Biochemist: The target is ArsD from Bacilli, the trans-acting repressor of an arsenical resistance operon, possibly shown as one domain.
Target sequence: MMKKLELFEPAMCCSTGVCGPSVDEELLMVTSVFENFEGLDSIDASRHNLTSDPDAFVKNPTILKLLQENGNDILPITLLDGKIVKEGSYPTLEEFGKYGEVRFVVQSASSGSCCGGNNGSEGCC
The binder is an 86-residue minibinder, the first parent.
Starting binder sequence: NLPEIYVFYGPSGINFAMPLKQRGPSRFRFNTFLRAGSEVRKLTLIFERRNGRWVLTSERLEKPSAKFAKAVEEAKRLLLEVAENN

Folding the sequences together gives this model.
């Protein structure tokens, strides 16, 4: 059974997080998640923002009503199978994993040897 | 058991490296993001299974620049390790 994930975002010039002189790490995470979801059979994921896809907001009665009642500050809004699962902020990586039925495993490239430090602790990774 | 998608944060800054699920028995593709200073670039790598080993057969860096050379080499090494362990 394929879930439908829809992310409705505020007006923005670029959704990837790497446009212009600064990097938006949260938008980079979101971009990476959606690229990985593209290959999954468990989830059909789409993003819409007010700048590039305003018709999507008008055509969705749940989203349109929320915007009419609360204004644009309620964005971003996340729907899973048409039901609101997050408002006012982006889902975390863990939350996205639940939606897509995957486990995101976070690993730092700089920690290839977590036992290399001499700090007096037995803890390693 | 849920499918696992690896996320890497590299020492050259924040590098998002998330393997794509397009892994076949003889070929897979990764998309990853590399950082050099304040700039981030998308890197696409393709590995193919040859003689019992994964071999990098394609490397494409968005808007290529020599300043990413160290990050590219580190990503290639780490993503090959992911391919070999999965």
């Amino acid at each position: 059974m394929m879930k439908k994930l829809e992310l409705f975002e505020p007006a923005m010039c670029c959704s990837t997080g790497v446009c212009g002189p600064s990097v938006d790490e949260e938008l980079l995470m979101v971009t990476s998640v959606f690229e990985n979801f593209e290959g999954l059979d468990s989830i059909d994921a789409s993003r819409h923002n007010l700048t590039s896809d305003p018709d999507a907001f008008v055509k969705n009665p749940t989203i349109l009503k929320l915007l009419q009642e609360n204004g644009n500050d309620i964005l971003p809004i996340t729907l899973l199978d048409g039901k609101i699962v997050k408002e006012g902020s982006y889902p975390t990586l863990e939350e996205f994993g639940k939606y897509g039925e995957v486990r995101f495993v976070v690993q730092s490239a700089s920690s290839g040897s977590c036992c290399g430090g001499n700090n007096g602790s037995e803890g390693c990774c | 058991n849920l499918p696992e998608i690896y996320v890497f944060y590299g020492p050259s800054g924040i590098n998002f490296a998330m393997p794509l699920k397009q892994r076949g028995p003889s070929r897979f593709r990764f998309n990853t993001f590399l950082r050099a200073g304040s700039e981030v670039r998308k890197l696409t790598l393709i590995f193919e299974r040859r003689n019992g080993r994964w071999v990098l057969t394609s490397e494409r860096l968005e808007k290529p620049s020599a300043k990413f050379a160290k990050a590219v080499e580190e990503a290639k090494r780490l993503l090959l390790e992911v391919a070999e362990n999965n």
What does the site look like?

Structural biologist: It combines a helical stretch of the target, from Glu25 to Gly39, with a strand running from Arg103 to Ser108, plus nearby loops. Greasy residues such as Leu28, Val33 and Phe104 sit among charged ones: Glu25, Glu35 and Arg103. The starting binder has no reliably predicted placement here. All of this, structures and binding effects alike, is computed and would need experimental confirmation.

Biochemist: Could you give me your best estimate of whether lysine 42 to tyrosine, on the binder's fourth strand, strengthens, weakens or preserves binding to the target?

Structural biologist: Preserves it, by this estimate, so the parent stays. Lys42 has no dependable placement to compare with, and Tyr42 only grazes the target's Glu35. A neutral ring cannot pair with that acid's charge, which may be why little is gained.

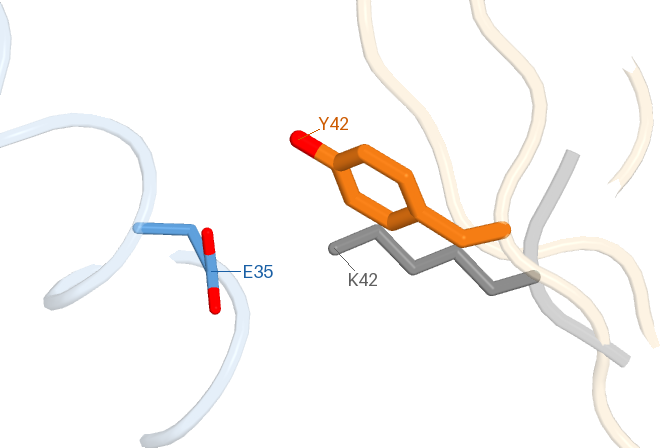
Lysine 42 to tyrosine near the target's Glu35, with the old side chain in gray, the new one in orange and the target residue in blue. Dashes in these pictures mark polar contacts in a single prediction; the text follows the consensus of the predictions, so the two can differ.

Biochemist: I'm tempted to drop proline 19 to alanine, on the second strand, from the panel. Would that mean missing a better binder?

Structural biologist: Yes, keep it; it is predicted to bind better, and it becomes the parent. Pro19 had no trustworthy pose, while Ala19 lies in light contact with the target's Asn36. That touch is too small to explain much. Proline lacks a backbone N-H and stiffens the chain, so removing it may simply suit a strand better.

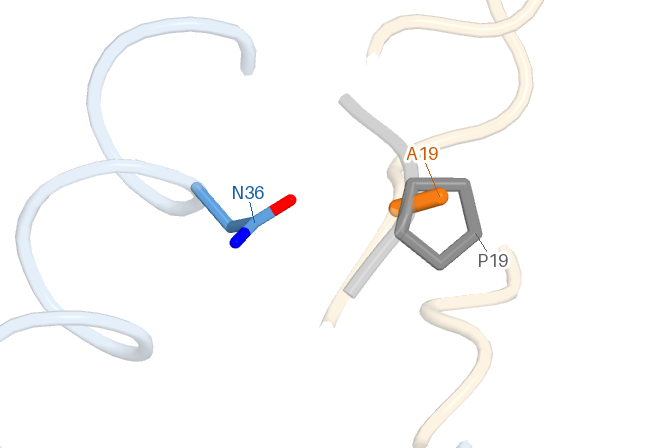
Proline 19 to alanine, with the target's Asn36.

Biochemist: Would glutamate 4 to tyrosine, on the first strand, help or hurt the interaction with the target?

Structural biologist: Hurt, according to the prediction, and the parent is kept. In the parent, Glu4 forms a salt bridge with the target's Arg103 and rests against its Val105. With Tyr4 the placement is no longer dependable. The bulky ring may fit poorly where a slimmer acid sat.

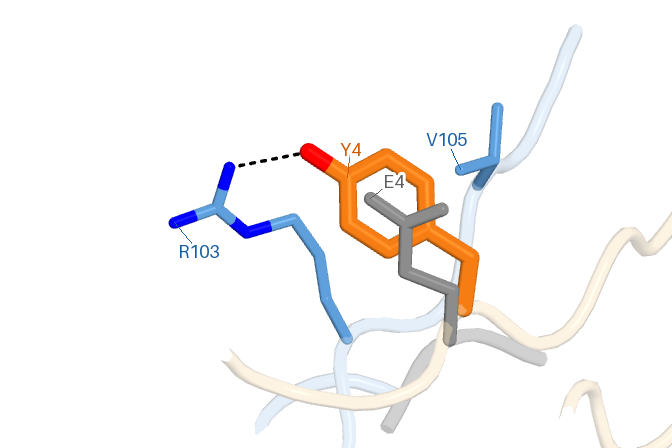
Glutamate 4 to tyrosine, with the target's Arg103 and Val105.

Biochemist: I am working through a panel of designs and would really appreciate your view: does leucine 20 to asparagine, at the end of the second strand, make the binder stick better to the target?

Structural biologist: No, predicted binding stays roughly where it was, and so does the parent. Leu20 sits against the target's Gly39 and Leu40; Asn20 only brushes Asn36 and Leu40. The shorter, polar side chain covers less greasy surface, but this edge of the site seems to matter little.

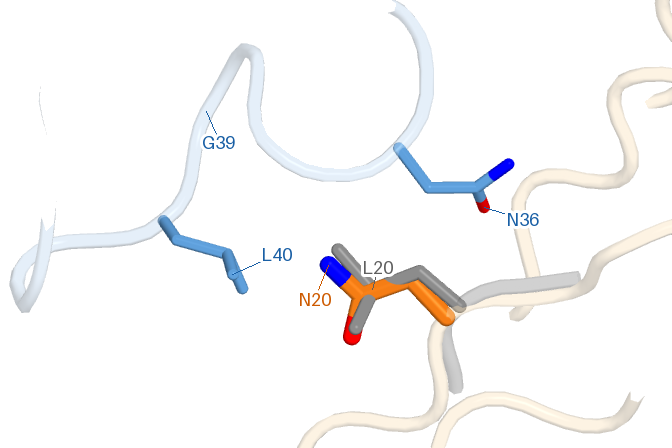
Leucine 20 to asparagine, with the target's Asn36, Gly39 and Leu40.

Biochemist: Could you give me your best estimate of whether leucine 2 to lysine, in the leading loop, together with lysine 42 to asparagine, strengthens, weakens or preserves binding?

Structural biologist: Preserves it, by this estimate; the parent is unchanged. Lys2 still lies against the target's Glu101 and Val102, as Leu2 did. Asn42 loses the salt bridge Lys42 made with Glu35, leaving faint contact there and with Thr31. The pose also shifts: the binder's Arg29 now pairs with Glu38 and hydrogen-bonds to the backbone of Glu35, while Gln22 reaches the backbone of Gly39. Those gains may offset the lost charge pair, but the two changes cannot be separated.

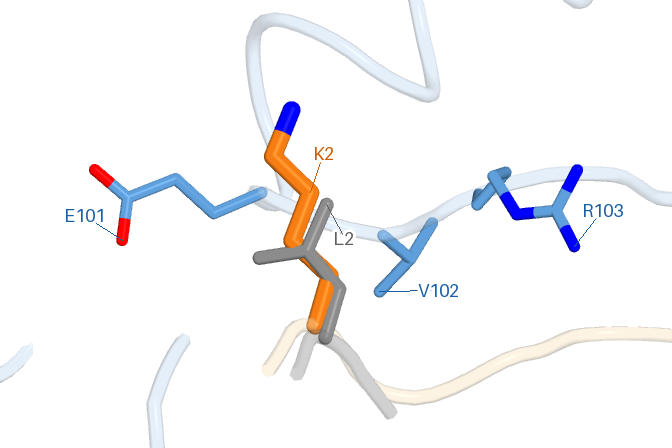
Leucine 2 to lysine, from the variant that also carries lysine 42 to asparagine, with the target's Glu101, Val102 and Arg103.

Biochemist: I'm tempted to drop the pair valine 7 to glutamine, on the first strand, and valine 82 to threonine, on the helix. Would that mean missing a better binder?

Structural biologist: No, drop it; predicted binding declines, and the parent stands. Val7 nestles against the target's Leu93, Phe104 and Val106, and its backbone pairs with Val105 and Gln107. Val82 has no lasting contact with the target. In the variant neither position is reliably placed. A polar glutamine in that greasy pocket is the likelier culprit, though the pair was never split.

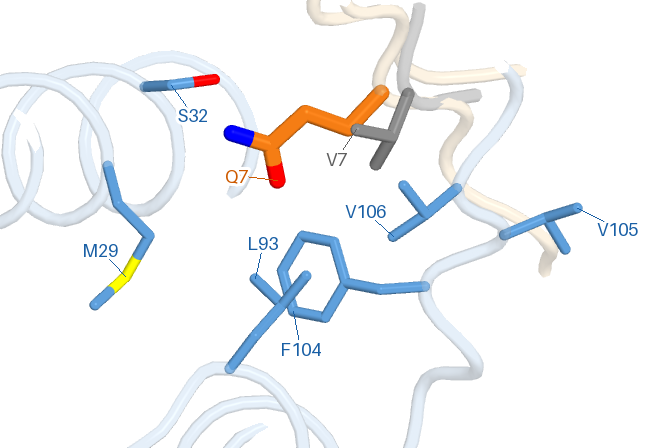
Valine 7 to glutamine, from the variant that also carries valine 82 to threonine, with the target's Met29, Ser32, Leu93, Phe104, Val105 and Val106.

Biochemist: Would lysine 42 to arginine, on the fourth strand, help or hurt the interaction with the target?

Structural biologist: Neither, really, as far as the model can tell, so the parent remains. Both side chains lie along the target's Glu35 and form a salt bridge with it. The binder's Leu78 also gains contact with Ala109, without visible benefit. One positive charge replacing another probably explains the small effect.

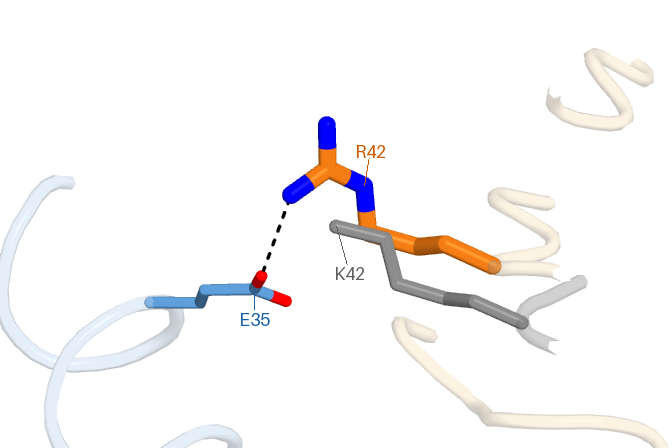
Lysine 42 to arginine, with the target's Glu35.

Biochemist: On the same panel, does glutamate 4 to glutamine, on the first strand, with serine 38 to aspartate, in a loop, make the binder stick better to the target?

Structural biologist: No, binding is expected to stay about where it was, and the parent holds. Gln4 gives up the salt bridge with the target's Arg103 but keeps its contact with Val105. Residue 38 merely trades a faint touch on Pro21 for one on Gly20. Glutamine is close to glutamate in size, which may preserve the fit even without the charge.

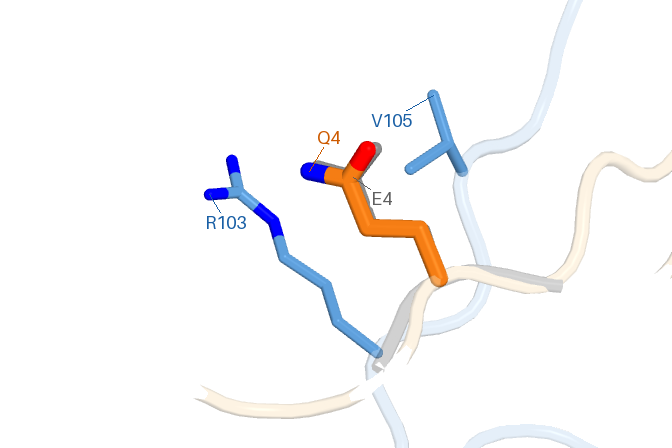
Glutamate 4 to glutamine, from the variant that also carries serine 38 to aspartate, with the target's Arg103 and Val105.

Biochemist: Could you give me your best estimate of whether leucine 2 to alanine, in the leading loop, strengthens, weakens or preserves binding?

Structural biologist: Preserves it, by this estimate, and the parent carries on. Leu2 lies snugly against the target's Glu101 and Val102; the smaller Ala2 only skims them. Losing that greasy bulk appears to cost little at this outer position.

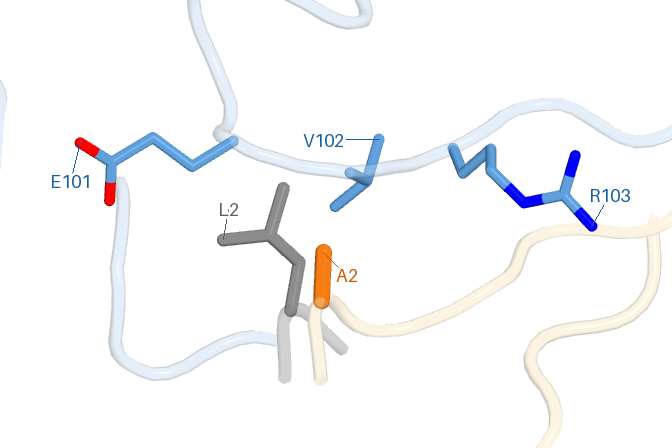
Leucine 2 to alanine, with the target's Glu101, Val102 and Arg103.

Biochemist: I'm tempted to drop tyrosine 6 to phenylalanine, on the first strand. Would that mean missing a better binder?

Structural biologist: Yes, keep it; it is predicted to bind better and becomes the parent. Tyr6 lies against the target's Val105 and Gln107; Phe6 keeps only Val105. Elsewhere, the binder's Tyr9 gains backbone pairing with Gln107 and Asn31 a hydrogen bond to Glu35, while Lys42 loses some contact with Glu35. Phenylalanine, lacking the hydroxyl, may sit more comfortably beside valine.

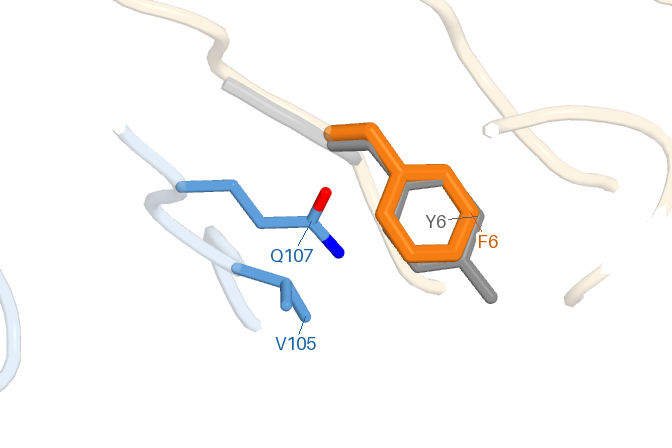
Tyrosine 6 to phenylalanine, with the target's Val105 and Gln107.

Biochemist: Would asparagine 15 to leucine, on the second strand, help or hurt the interaction with the target?

Structural biologist: Help, on this prediction, and it is the new parent. Asn15 makes no lasting contact, whereas Leu15 lightly meets the target's Glu25 and Leu28. That comes despite Tyr9 losing its backbone pairing with Ala109. A greasy side chain near Leu28 is a plausible reason, though the contact is slim.

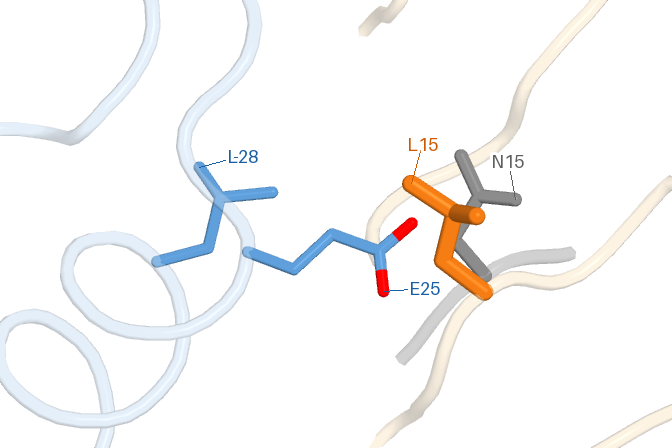
Asparagine 15 to leucine, with the target's Glu25 and Leu28.

Biochemist: Next on the panel, does isoleucine 5 to valine, on the first strand, make the binder stick better to the target?

Structural biologist: No, the predicted binding hardly moves, and the parent stays. Val5 keeps contact with the target's Asn36, Val102 and Phe104, and the backbone pairing with Arg103 and Val105. Only Phe37 is lost. The two side chains are similarly greasy, so a slightly smaller one is probably tolerated.

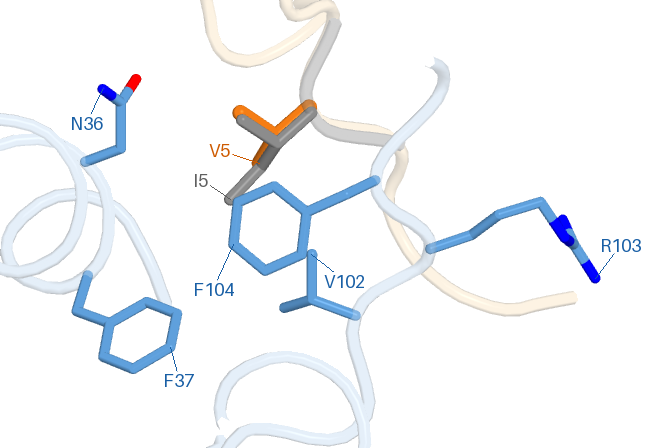
Isoleucine 5 to valine, with the target's Asn36, Phe37, Val102, Arg103 and Phe104.

Biochemist: Could you give me your best estimate of whether methionine 18 to glutamate, on the second strand, with asparagine 86 to aspartate, at the chain's end, strengthens, weakens or preserves binding?

Structural biologist: Weakens, by this estimate, and by a large margin; the parent is retained. Met18 sits among the target's Ser32, Val33, Asn36 and Phe104, and Asn86 hydrogen-bonds to Gln107. Neither new residue has a dependable placement. A negative charge in Met18's largely greasy surroundings likely does the harm, but no variant isolates it.

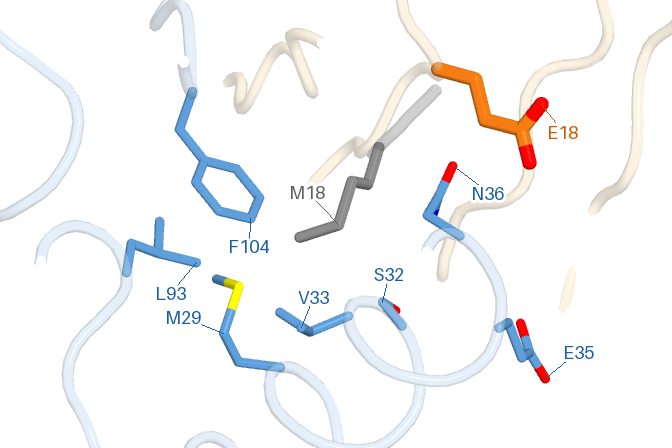
Methionine 18 to glutamate, from the variant that also carries asparagine 86 to aspartate, laid onto the earlier design's pose, with the target's Met29, Ser32, Val33, Glu35, Asn36, Leu93 and Phe104.

Biochemist: I'm tempted to drop the pair asparagine 31 to aspartate, on the third strand, and lysine 42 to arginine, on the fourth. Would that mean missing a better binder?

Structural biologist: Yes, keep it; it is modelled as binding better and takes over as parent. Asn31 hydrogen-bonds to the target's Glu35; Asp31 bonds to Ser32 instead and lies against both residues. Arg42 keeps the salt bridge with Glu35, and the binder's Arg29 gains one too. Met18 also gains contact with Met29. Added positive charge around Glu35 may help. Arginine 42 alone made little difference in an earlier parent, but the credit here remains shared.

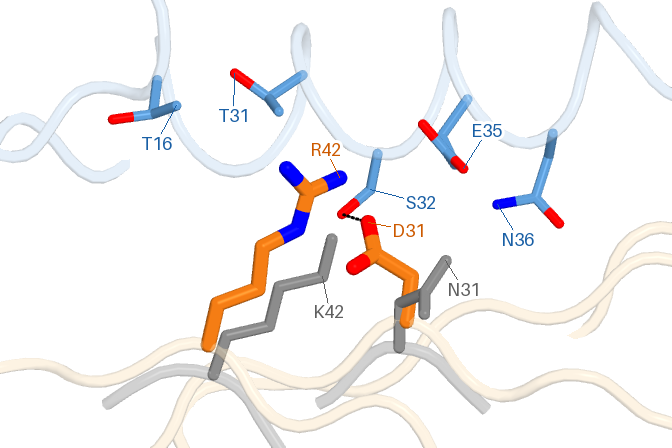
Asparagine 31 to aspartate and lysine 42 to arginine, with the target's Thr16, Thr31, Ser32, Glu35 and Asn36.

Biochemist: Would phenylalanine 16 to glutamine, on the second strand, help or hurt the interaction with the target?

Structural biologist: Hurt, and badly, in the prediction; the parent stays. Phe16 covers the target's Leu28, Met29 and Ser32, while Gln16 holds no lasting contact. Tyr9 and Met18 also lose Met29, and Asp31 loses its bond to Ser32. New contacts from Val7, Ile14 and Leu15 do not compensate. Losing the greasy ring's coverage is the likely reason.

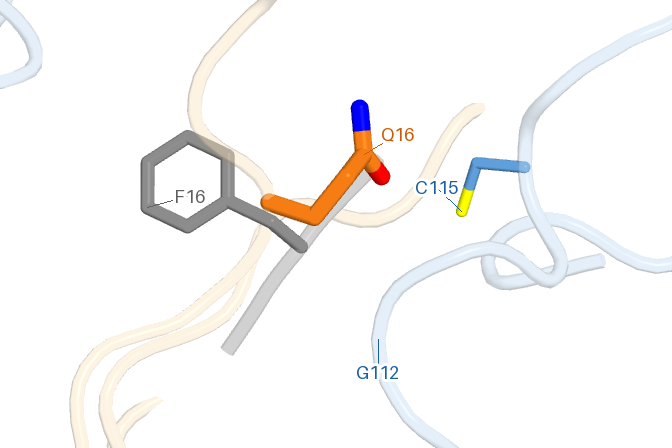
Phenylalanine 16 to glutamine, with the old binder laid onto the new pose and the target's Gly112 and Cys115 drawn.

Biochemist: Also on the panel, does arginine 29 to lysine, on the third strand, with glutamate 81 to isoleucine, on the helix, make the binder stick better to the target?

Structural biologist: Yes, it improves predicted binding and becomes the parent. Lys29 keeps the salt bridge with the target's Glu35 but loses Arg29's broader contact. Neither Glu81 nor Ile81 touches the target steadily. The contacts don't explain the gain, and the two changes can't be told apart.

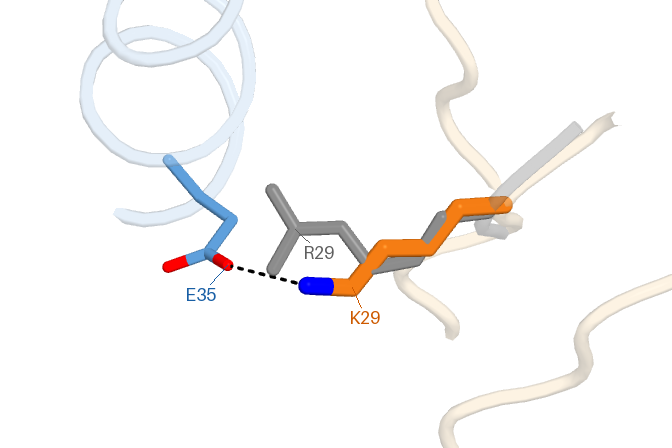
Arginine 29 to lysine, from the variant that also carries glutamate 81 to isoleucine, with the target's Glu35.

Biochemist: Could you give me your best estimate of whether phenylalanine 16 to asparagine, on the second strand, strengthens, weakens or preserves binding?

Structural biologist: Preserves it, by this estimate, so the parent is kept. Asn16 still lies against the target's Leu28 and hydrogen-bonds to Ser32, though Met29 is lost. Tyr9 gives up its backbone pairing with Gln107 and Ala109, while Val7, Leu15 and Phe33 gain contacts. Unlike glutamine, asparagine keeps a foothold here, which may be why it is tolerated.

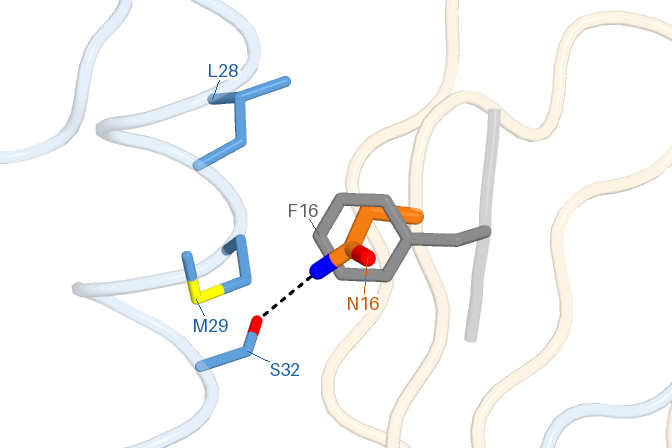
Phenylalanine 16 to asparagine, with the target's Leu28, Met29 and Ser32.

Biochemist: Which design ends up best?

Structural biologist: The one combining lysine 29 and isoleucine 81 with the earlier accepted changes. It is predicted to bind far better than the starting binder, with a confidently modelled interface.
Final binder sequence: NLPEIFVFYGPSGILFAMALKQRGPSRFKFDTFLRAGSEVRRLTLIFERRNGRWVLTSERLEKPSAKFAKAVEEAKRLLLIVAENN

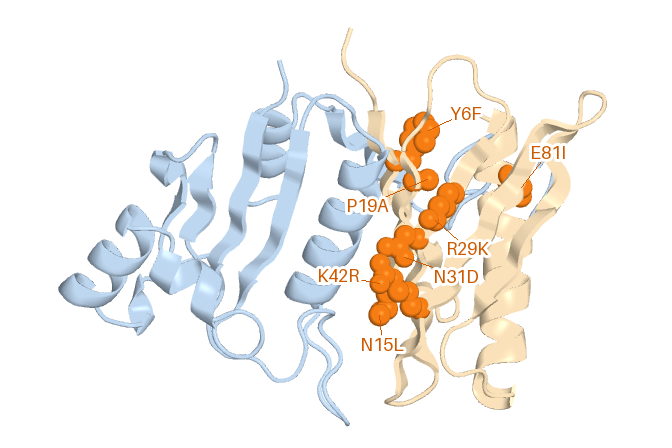
The whole final complex, with the target in pale blue, the binder in pale orange and side chains that differ from the start as orange spheres.

Biochemist: So what does this target want from a binder?

Structural biologist: The predictions favor a first strand that pairs, backbone to backbone, with the target's strand from Arg103 to Ala109. Along it, position 5 wants isoleucine or valine, and position 6 prefers phenylalanine to tyrosine. Position 7 probably wants to stay valine, though its glutamine came with a second change. Position 4 accepts glutamate or glutamine, but not tyrosine.

On the second strand, alanine beats proline at 19 and leucine beats asparagine at 15. Position 16 should keep touching Leu28: phenylalanine or asparagine does, glutamine doesn't. Methionine suits 18, and a charge there looks risky, with the doubt that its glutamate was tested in a pair.

Around the target's Glu35, positive side chains at 29 and 42 make sensible partners, with aspartate 31 reaching Ser32. Yet losing the charge at 42 was tolerated in two variants, so no single salt bridge looks essential. Positions 2 and 20 are forgiving. Above all, avoid putting polar or charged groups against the greasy surface unless they keep a contact of their own.